# Antibody contacts on an SMI1/KNR4 family protein

The starting design is an antibody Fv that sits on its target, an SMI1/KNR4 family protein from Streptomycetaceae, mainly through its heavy-chain CDRs.

Target: MIHSKESVAAELDRVRQRPPADSAPPVLAAFTVKVADGESEAYAQRVRHVLSAVLHLARTAEFDDEDLPADEFPDWFTAISTRDGEARQEFSRDGRTAYLDRSGGNPWSLQNWIYRFDPDDDSRGWEFWDIVPVGPSRVHIWVDSWGESFFGSLELLWLLYTAGAAHVEGPEVRKASVWASEVHGR

Starting Fv: VH: QVHLVQSGAEVKEPGSSVTVSCKASGGTDTRYFFSWVRQAPGQGLEWMGGILNFFPMSTSAQRFQGRVTFTADESTTTVYMDLSSLRSDDTAVYYCARDPVYIDPESQEYVFTGADSWGQGTLVTVSS VL: EIVMTQSPATLSLSSGERATLSCRASRSVGSGLAWYQQKPGQAPRLLIYDASKRATGFSARFAGSGSGTEFTLTISSLQSEDSAIYYCQQLSNNFPWTFGQGTKVEIK

Predicted starting complex, target first:
Amino acid sequence: MIHSKESVAAELDRVRQRPPADSAPPVLAAFTVKVADGESEAYAQRVRHVLSAVLHLARTAEFDDEDLPADEFPDWFTAISTRDGEARQEFSRDGRTAYLDRSGGNPWSLQNWIYRFDPDDDSRGWEFWDIVPVGPSRVHIWVDSWGESFFGSLELLWLLYTAGAAHVEGPEVRKASVWASEVHGR
Amino acid sequence: QVHLVQSGAEVKEPGSSVTVSCKASGGTDTRYFFSWVRQAPGQGLEWMGGILNFFPMSTSAQRFQGRVTFTADESTTTVYMDLSSLRSDDTAVYYCARDPVYIDPESQEYVFTGADSWGQGTLVTVSS
Amino acid sequence: EIVMTQSPATLSLSSGERATLSCRASRSVGSGLAWYQQKPGQAPRLLIYDASKRATGFSARFAGSGSGTEFTLTISSLQSEDSAIYYCQQLSNNFPWTFGQGTKVEIK
Repeated sequence: MIHSKESVAAELDRVRQRPPADSAPPVLAAFTVKVADGESEAYAQRVRHVLSAVLHLARTAEFDDEDLPADEFPDWFTAISTRDGEARQEFSRDGRTAYLDRSGGNPWSLQNWIYRFDPDDDSRGWEFWDIVPVGPSRVHIWVDSWGESFFGSLELLWLLYTAGAAHVEGPEVRKASVWASEVHGR
Repeated sequence: QVHLVQSGAEVKEPGSSVTVSCKASGGTDTRYFFSWVRQAPGQGLEWMGGILNFFPMSTSAQRFQGRVTFTADESTTTVYMDLSSLRSDDTAVYYCARDPVYIDPESQEYVFTGADSWGQGTLVTVSS
Repeated sequence: EIVMTQSPATLSLSSGERATLSCRASRSVGSGLAWYQQKPGQAPRLLIYDASKRATGFSARFAGSGSGTEFTLTISSLQSEDSAIYYCQQLSNNFPWTFGQGTKVEIK
């Protein structure tokens, strides 16, 4: 098992507060996002909101094949996360289309997406580290993949695209000092 | 019918690098995992790693980490293997092979079934 | 890393006999197992996928079976054109993928 209730609690802490540079593992994996509307700070907050909601469930819920409460998720994410997809925002409609076109993945239902965050499910090959706006339309998503460059991340891509990414590159394994430079150089 | 065509044979000095290309033609399917597999003279098959051609995620076997890089050019339907710091025991035939990939809608996982097409092989000889 | 062990190393039989090739995984691979045939001077050719499904172009004489850690390739009536080296490969959800060392099938 690569996840635990304890690691997910630490993951949630990182969503809420940027981790210190000296706490990082030796390497991290980076995704590079082009934000469609050029609002990279708003994009980052949409991503953090969804991650905070699901990681709270991952810490506290029993994953026993029953539907989990979804009331803490933003409406744009719950509406788009169905087979037919109901867009409440233009960015989520466009993002759903981009996800289907670029990732090769299938649409996610909300409950199937939430269940990927079960601490006992090794199909999620990453844990959140940081999200760093590096320009008005460019954001870096840093994850811990335990040094792997090929890992299960389709649930992450669903979030990144439906939150408003036009394009997602990566993952690319980088020294954690690269991440540390990005956050200190501001 | 899909054909994988690899670049031609190479003779290399120790410490140098080699790039082997693999171009897919004749197929309409666009979702593949391209493996690279080598075979030293008189030896078995050794999986080196591979790359998705539609989303640039790659992996390598541990013994090649730091020496091998896989890339894909979707516009030309070509994948590449770059192997650096060559030594005489890298002398082998290098194959590209493609594995059809789909994402299971229930599990949301990549599903691989086996390499249904292979390139002709590229002999790389590293002088001793 | 999952180690794939094939036995026997060489199988020497007469035409028409039944060949049984064994492949063992060091950990469960479910049904994520393929068999390849390789003739001298040629690239490998996919023979069996998903442990038991026969690839296009191979006779029903070829049958794969097994799951988990134990797999078998059977050739029910050996023909001269079946003389080759046979490799198993695990394709589990965890990289790296690995080949067995091969079983050489010879016709006496």

H: and L: mark the antibody's heavy and light chains, and unprefixed residues belong to the target. Numbering is sequential along each chain.

H:F33, H:L52, H:M57, H:T59 and L:F95 gather around F150, on a target loop. H:F55 lies against L157, G170 and P171, while CDR-H3 reaches G104, N106 through W108, R116, S123 and L154.

All structures and effects here come from computational prediction, not measurement. Each mutant is compared with the parent, meaning the best design so far.

## The hydrophobic contacts around F150 and L154

Consider F to R at position H:55, I to Y at H:103 and Y to S at H:110, which together are predicted to worsen binding sharply. No reliable pose emerges. In the parent, H:F55 covers nonpolar surface, H:I103 rests on G104 and L154, and H:Y110 grazes F150 and L154. Added charge, added bulk or a lost ring could each be responsible.

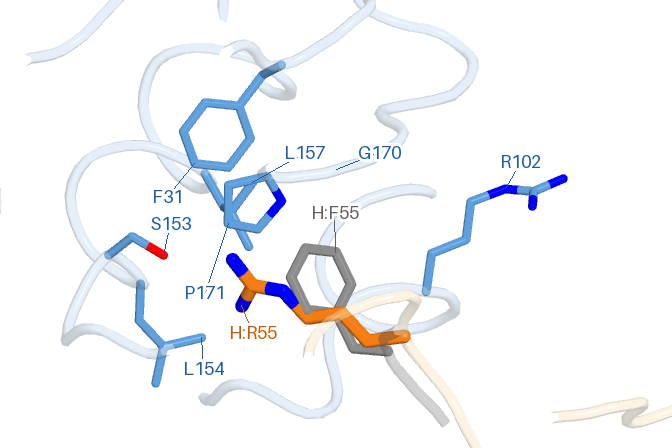
F to R at H:55, overlaid on the parent's pose near L157, G170 and P171, with the old side chain gray, the new one orange and target residues blue. Here and below, any dashes link polar atoms that lie close in one sampled model; some don't hold up in repeat predictions, and the text doesn't count them.

With L to N at position H:52, predicted binding comes out far weaker than the parent's. The leucine packs against F150, whereas the mutant cannot be placed with confidence. Asparagine is similar in size, so the likely problem is putting a polar amide against an aromatic ring.

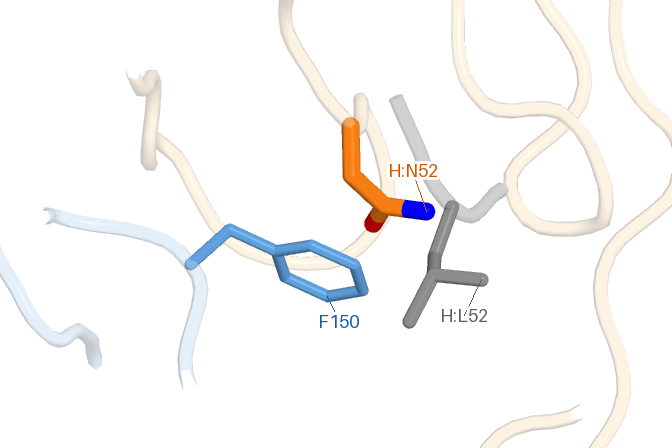
L to N at H:52, beside F150.

The mutant with I to Q at position H:103 falls far below the parent in modelled binding. The isoleucine contacts G104 and L154 and makes a backbone hydrogen bond to N106. Glutamine could in principle keep that bond, yet the pose becomes uncertain, suggesting that the branched, nonpolar side chain matters.

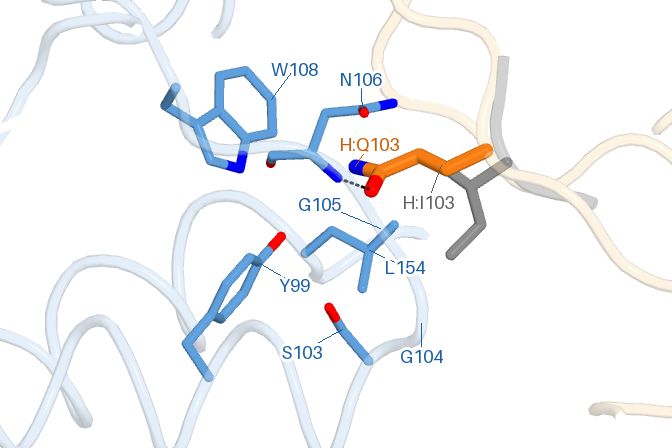
I to Q at H:103, near G104, N106 and L154.

Take F to Y at position H:33, L to G at H:52 and F to Y at H:54, a combination expected to weaken binding greatly. There is no dependable pose. H:F33 and H:L52 both meet F150 in the parent, while H:F54 only brushes R102 through G104. Glycine probably leaves a hole beside F150, though either new hydroxyl may also contribute.

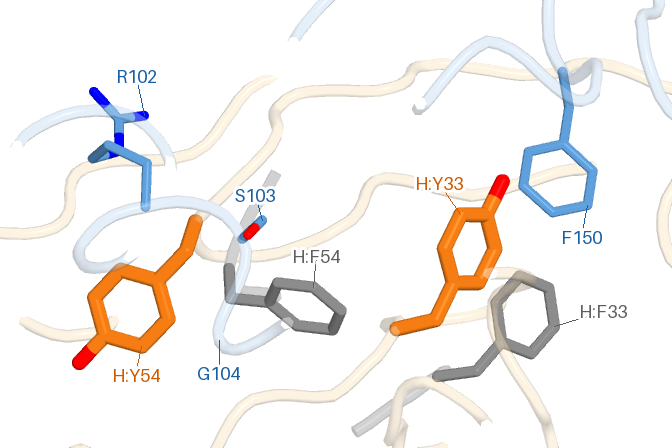
F to Y at H:54 and H:33, with R102, S103, G104 and F150.

With L to I at position H:52, D to R at H:104 and P to L at H:105, computed binding comes out weaker. Isoleucine keeps the F150 contact. The two CDR-H3 positions, previously just skimming N106, now engage it: H:R104 through a backbone hydrogen bond, and H:L105 through packing that extends to R83. These contacts don't explain the decline, but losing proline and reversing a charge might unsettle the loop.

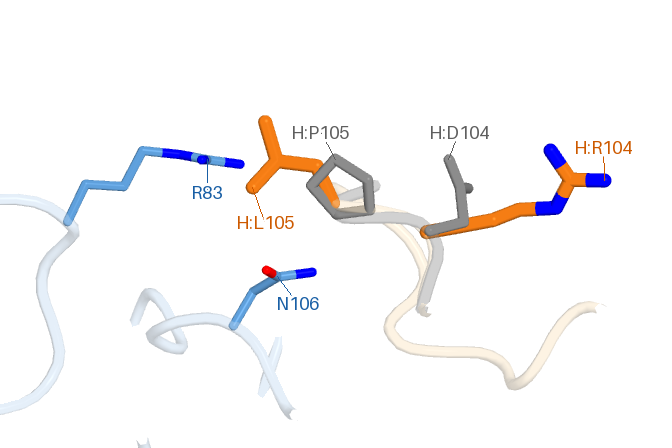
P to L at H:105 and D to R at H:104, near R83 and N106.

## CDR-H1, CDR-H2 and the R102 helix

The mutant with P to G at position H:56 outperforms the parent in predicted binding and becomes the new parent. Both residues hardly reach G170, so the effect looks indirect. H:R31 and H:F55 gain contact with S103, and framework residue H:E74 forms a salt bridge with R102. Meanwhile H:F55 leaves G170 and H:I103 leaves G104. Glycine's backbone freedom may let CDR-H2 settle toward the helix carrying R102 and S103.

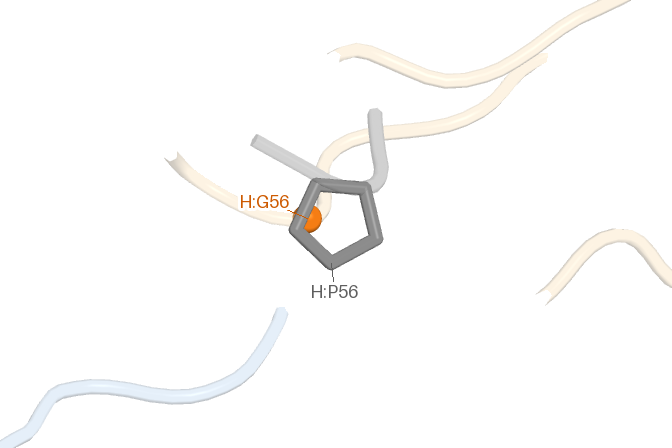
P to G at H:56, with no target residue close enough to draw.

Consider T to I at position H:30, F to M at H:54 and D to T at H:99, which leave predicted binding about the same. H:M54 packs on R102 and S103 and makes a backbone hydrogen bond to R102, which the phenylalanine only grazed. H:30 and H:99 have no steady target contact before or after. H:Q108 gains a hydrogen bond to N106, while H:R31 loses S103. The extra contacts bring no net gain, and the parent stays.

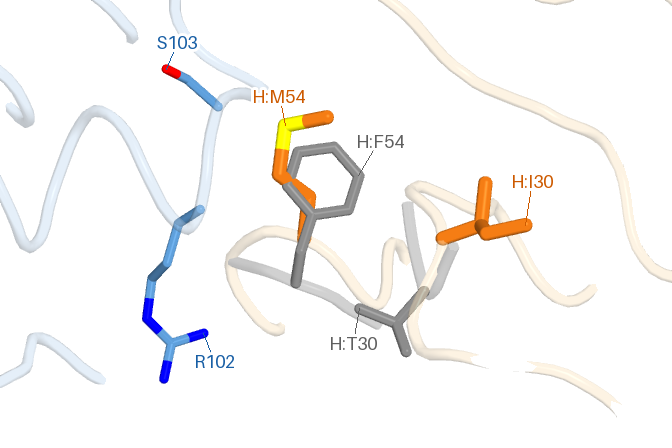
F to M at H:54 and T to I at H:30, by R102 and S103.

With R to T at position H:31, F to V at H:33 and G to Q at H:56, modelled binding comes out much weaker. No convincing pose is found. The parent's H:R31 hydrogen-bonds to the D101 backbone and lies along S103 and G104, and H:F33 meets F150. Shorter side chains may fall short of both sites, and glutamine gives up the flexibility of H:G56.

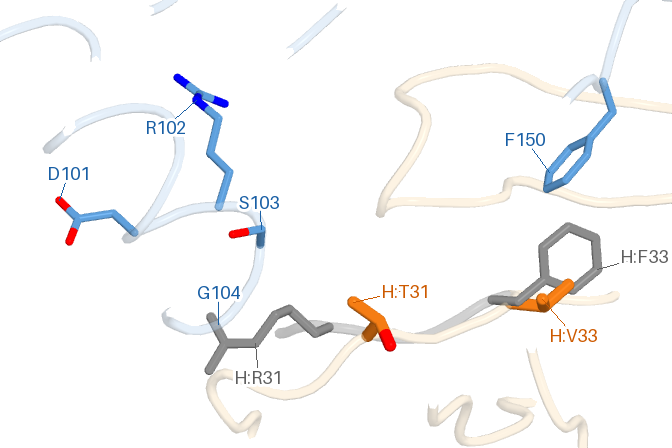
R to T at H:31 and F to V at H:33, overlaid on the parent's pose near D101 through G104 and F150.

The mutant with T to I at position H:30, F to M at H:54 and S to K at H:58 beats the parent in computed binding, and all three carry forward. H:K58 keeps serine's backbone hydrogen bond to S149 and adds a salt bridge to E172. H:I30 now touches R102, the backbones of H:N53 and H:M54 bond to it, and H:M54 packs on S103. H:F55 reaches Y161, while H:R31 loses S103.

The same H:30 and H:54 mutations were neutral alongside D to T at H:99. That points toward the lysine's charge pairing, although restoring H:D99 could also matter.

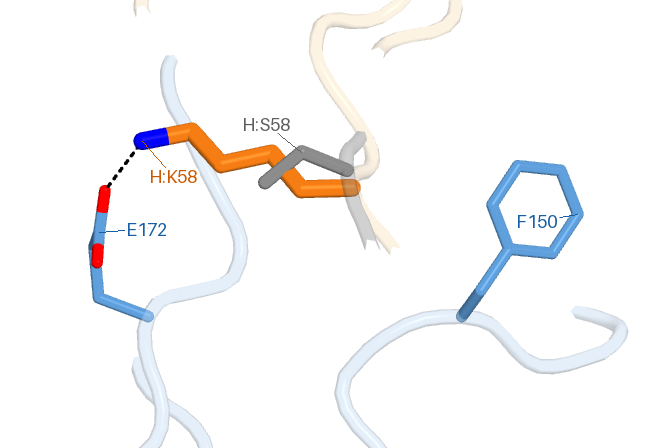
S to K at H:58, with F150 and E172.

## The CDR-H3 tip

Take S to L at position H:107, Q to L at H:108 and E to A at H:109, which are predicted to reduce binding severely. H:107 keeps its backbone bond to R116, but H:108 loses its own while staying on W108. H:A109 cannot make glutamate's hydrogen bond to S123 and only skims L154. Farther away, H:F33 leaves F150, and H:N53 and H:E74 both release R102. A greasier tip seems to suit this polar edge poorly and may shift the whole Fv.

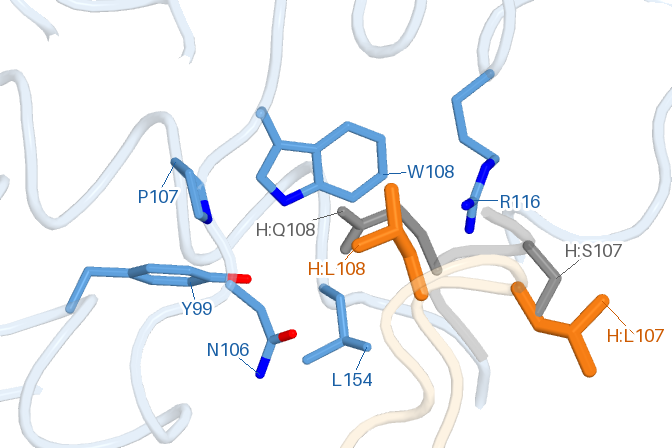
Q to L at H:108 and S to L at H:107, near P107, W108 and R116.

## The surface from R102 across F150 to E172

With M to S at position H:54, M to E at H:57 and K to N at H:58, predicted binding comes out below the parent's. Backbone bonds at H:54 and H:58 survive, but serine loses S103 and asparagine loses the E172 salt bridge. H:E57 retains F150 and P171 but drops F151, and its charge may be unwelcome near E172. H:I30 and H:N53 also lose R102, and H:I103 trades packing on N106 for G105. No single loss can be blamed.

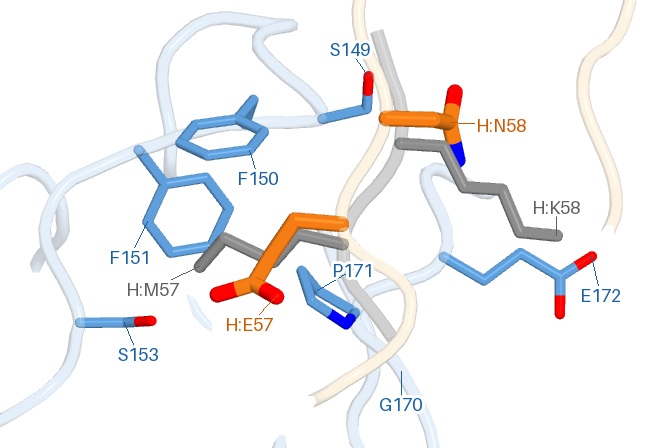
M to E at H:57 and K to N at H:58, near S149, F150, F151, P171 and E172.

The mutant with R to Y at position H:31 trails the parent by a wide margin in modelled binding. Tyrosine keeps the hydrogen bonds to the D101 and R102 backbones and extends packing from G104 to R102 and S103. However, H:I30 and H:N53 both lose R102. The rigid ring may win its own contacts by displacing its neighbours.

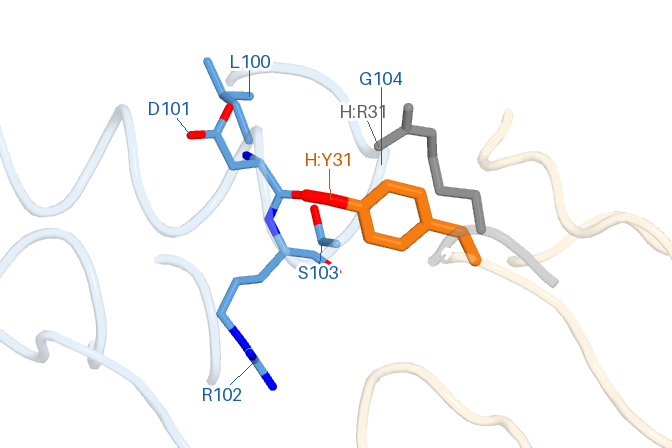
R to Y at H:31, alongside D101 through G104.

Consider I to Q at position H:30, L to I at H:52 and Y to W at H:110, together expected to worsen binding substantially. Glutamine loses isoleucine's contact with R102. H:I52 still meets F150, and H:W110 packs on F150 and L154 as the parent's tyrosine does. Yet H:F33 leaves F150, and the backbone bonds from H:N53 to R102 and H:K58 to S149 disappear. Reshaping two side chains around F150 may crowd the site.

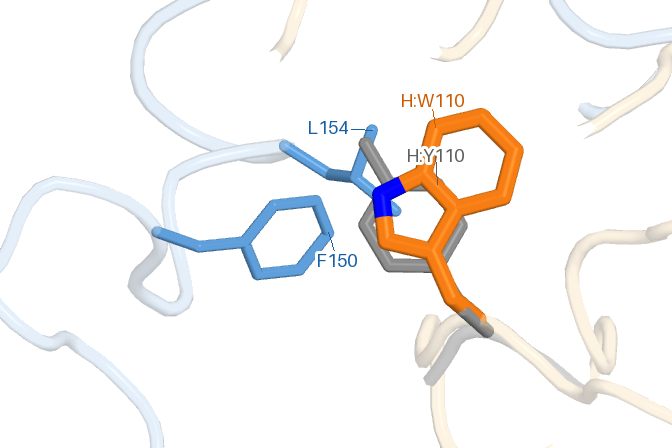
Y to W at H:110, against F150 and L154.

With L to N at position H:52, now on the current parent, computed binding again comes out far weaker. Leucine's packing on F150 gives way to an unresolved pose. The contacts gained elsewhere apparently cannot compensate for a polar group here.

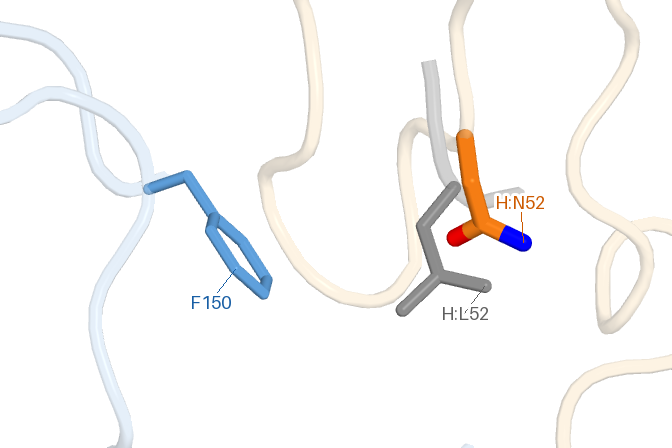
L to N at H:52 in the current parent, next to F150.

The mutant with Y to V at position H:32, N to L at H:53 and M to Q at H:57 surpasses the parent in predicted binding and replaces it. H:32 makes no steady target contact either way, and H:53 keeps its backbone bond to R102. Glutamine still packs on F150 and P171, but exchanges methionine's packing on F151 for hydrogen bonds to the F151 backbone and to S153.

Its neutral amide can both donate and accept hydrogen bonds, which may explain the contrast with glutamate. Still, the other two mutations could help by shaping the loops.

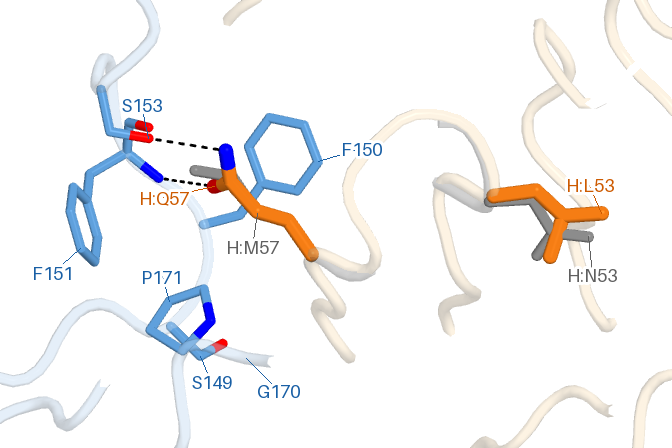
M to Q at H:57 and N to L at H:53, with F150, F151, S153 and P171.

## What the target wants

That last mutant is the best overall, with a confidently modelled interface and predicted binding far stronger than the start's.

Final Fv: VH: QVHLVQSGAEVKEPGSSVTVSCKASGGTDIRVFFSWVRQAPGQGLEWMGGILLMFGQKTSAQRFQGRVTFTADESTTTVYMDLSSLRSDDTAVYYCARDPVYIDPESQEYVFTGADSWGQGTLVTVSS VL: EIVMTQSPATLSLSSGERATLSCRASRSVGSGLAWYQQKPGQAPRLLIYDASKRATGFSARFAGSGSGTEFTLTISSLQSEDSAIYYCQQLSNNFPWTFGQGTKVEIK

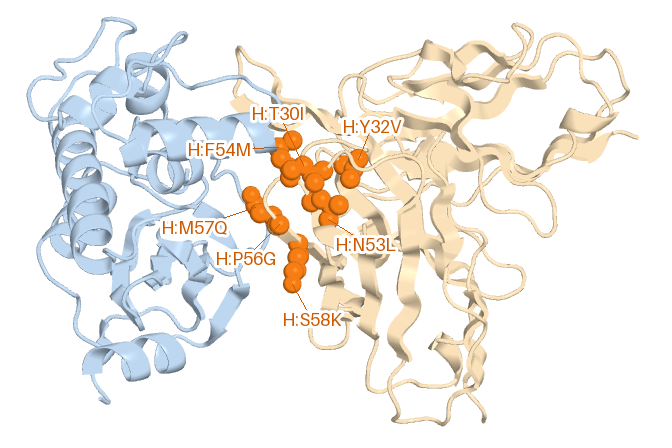
The final complex, with the target pale blue, the binder pale orange and side chains that differ from the start as orange spheres.

The predictions favor nonpolar packing around F150 and L154, supplied by H:L52, H:I103 and H:Y110, with H:T59 and L:F95 alongside. H:F55 ends up spanning Y99, R102, S103, L154, L157 and Y161, a site that appears to suit an aromatic ring.

Along the R102 helix, they favor flexible H:R31, the H:E74 salt bridge and backbone bonds from H:53 and H:54, probably helped by glycine at H:56. Beside F150, they lean toward neutral glutamine at H:57, lysine at H:58 facing E172, and a polar CDR-H3 tip near R116, although these preferences come from combined mutations.

The clearest things to avoid are polar amides at H:52 or H:103 and tyrosine at H:31. Be wary, too, of any mutation that gains local contacts while pulling its neighbours off R102 or F150.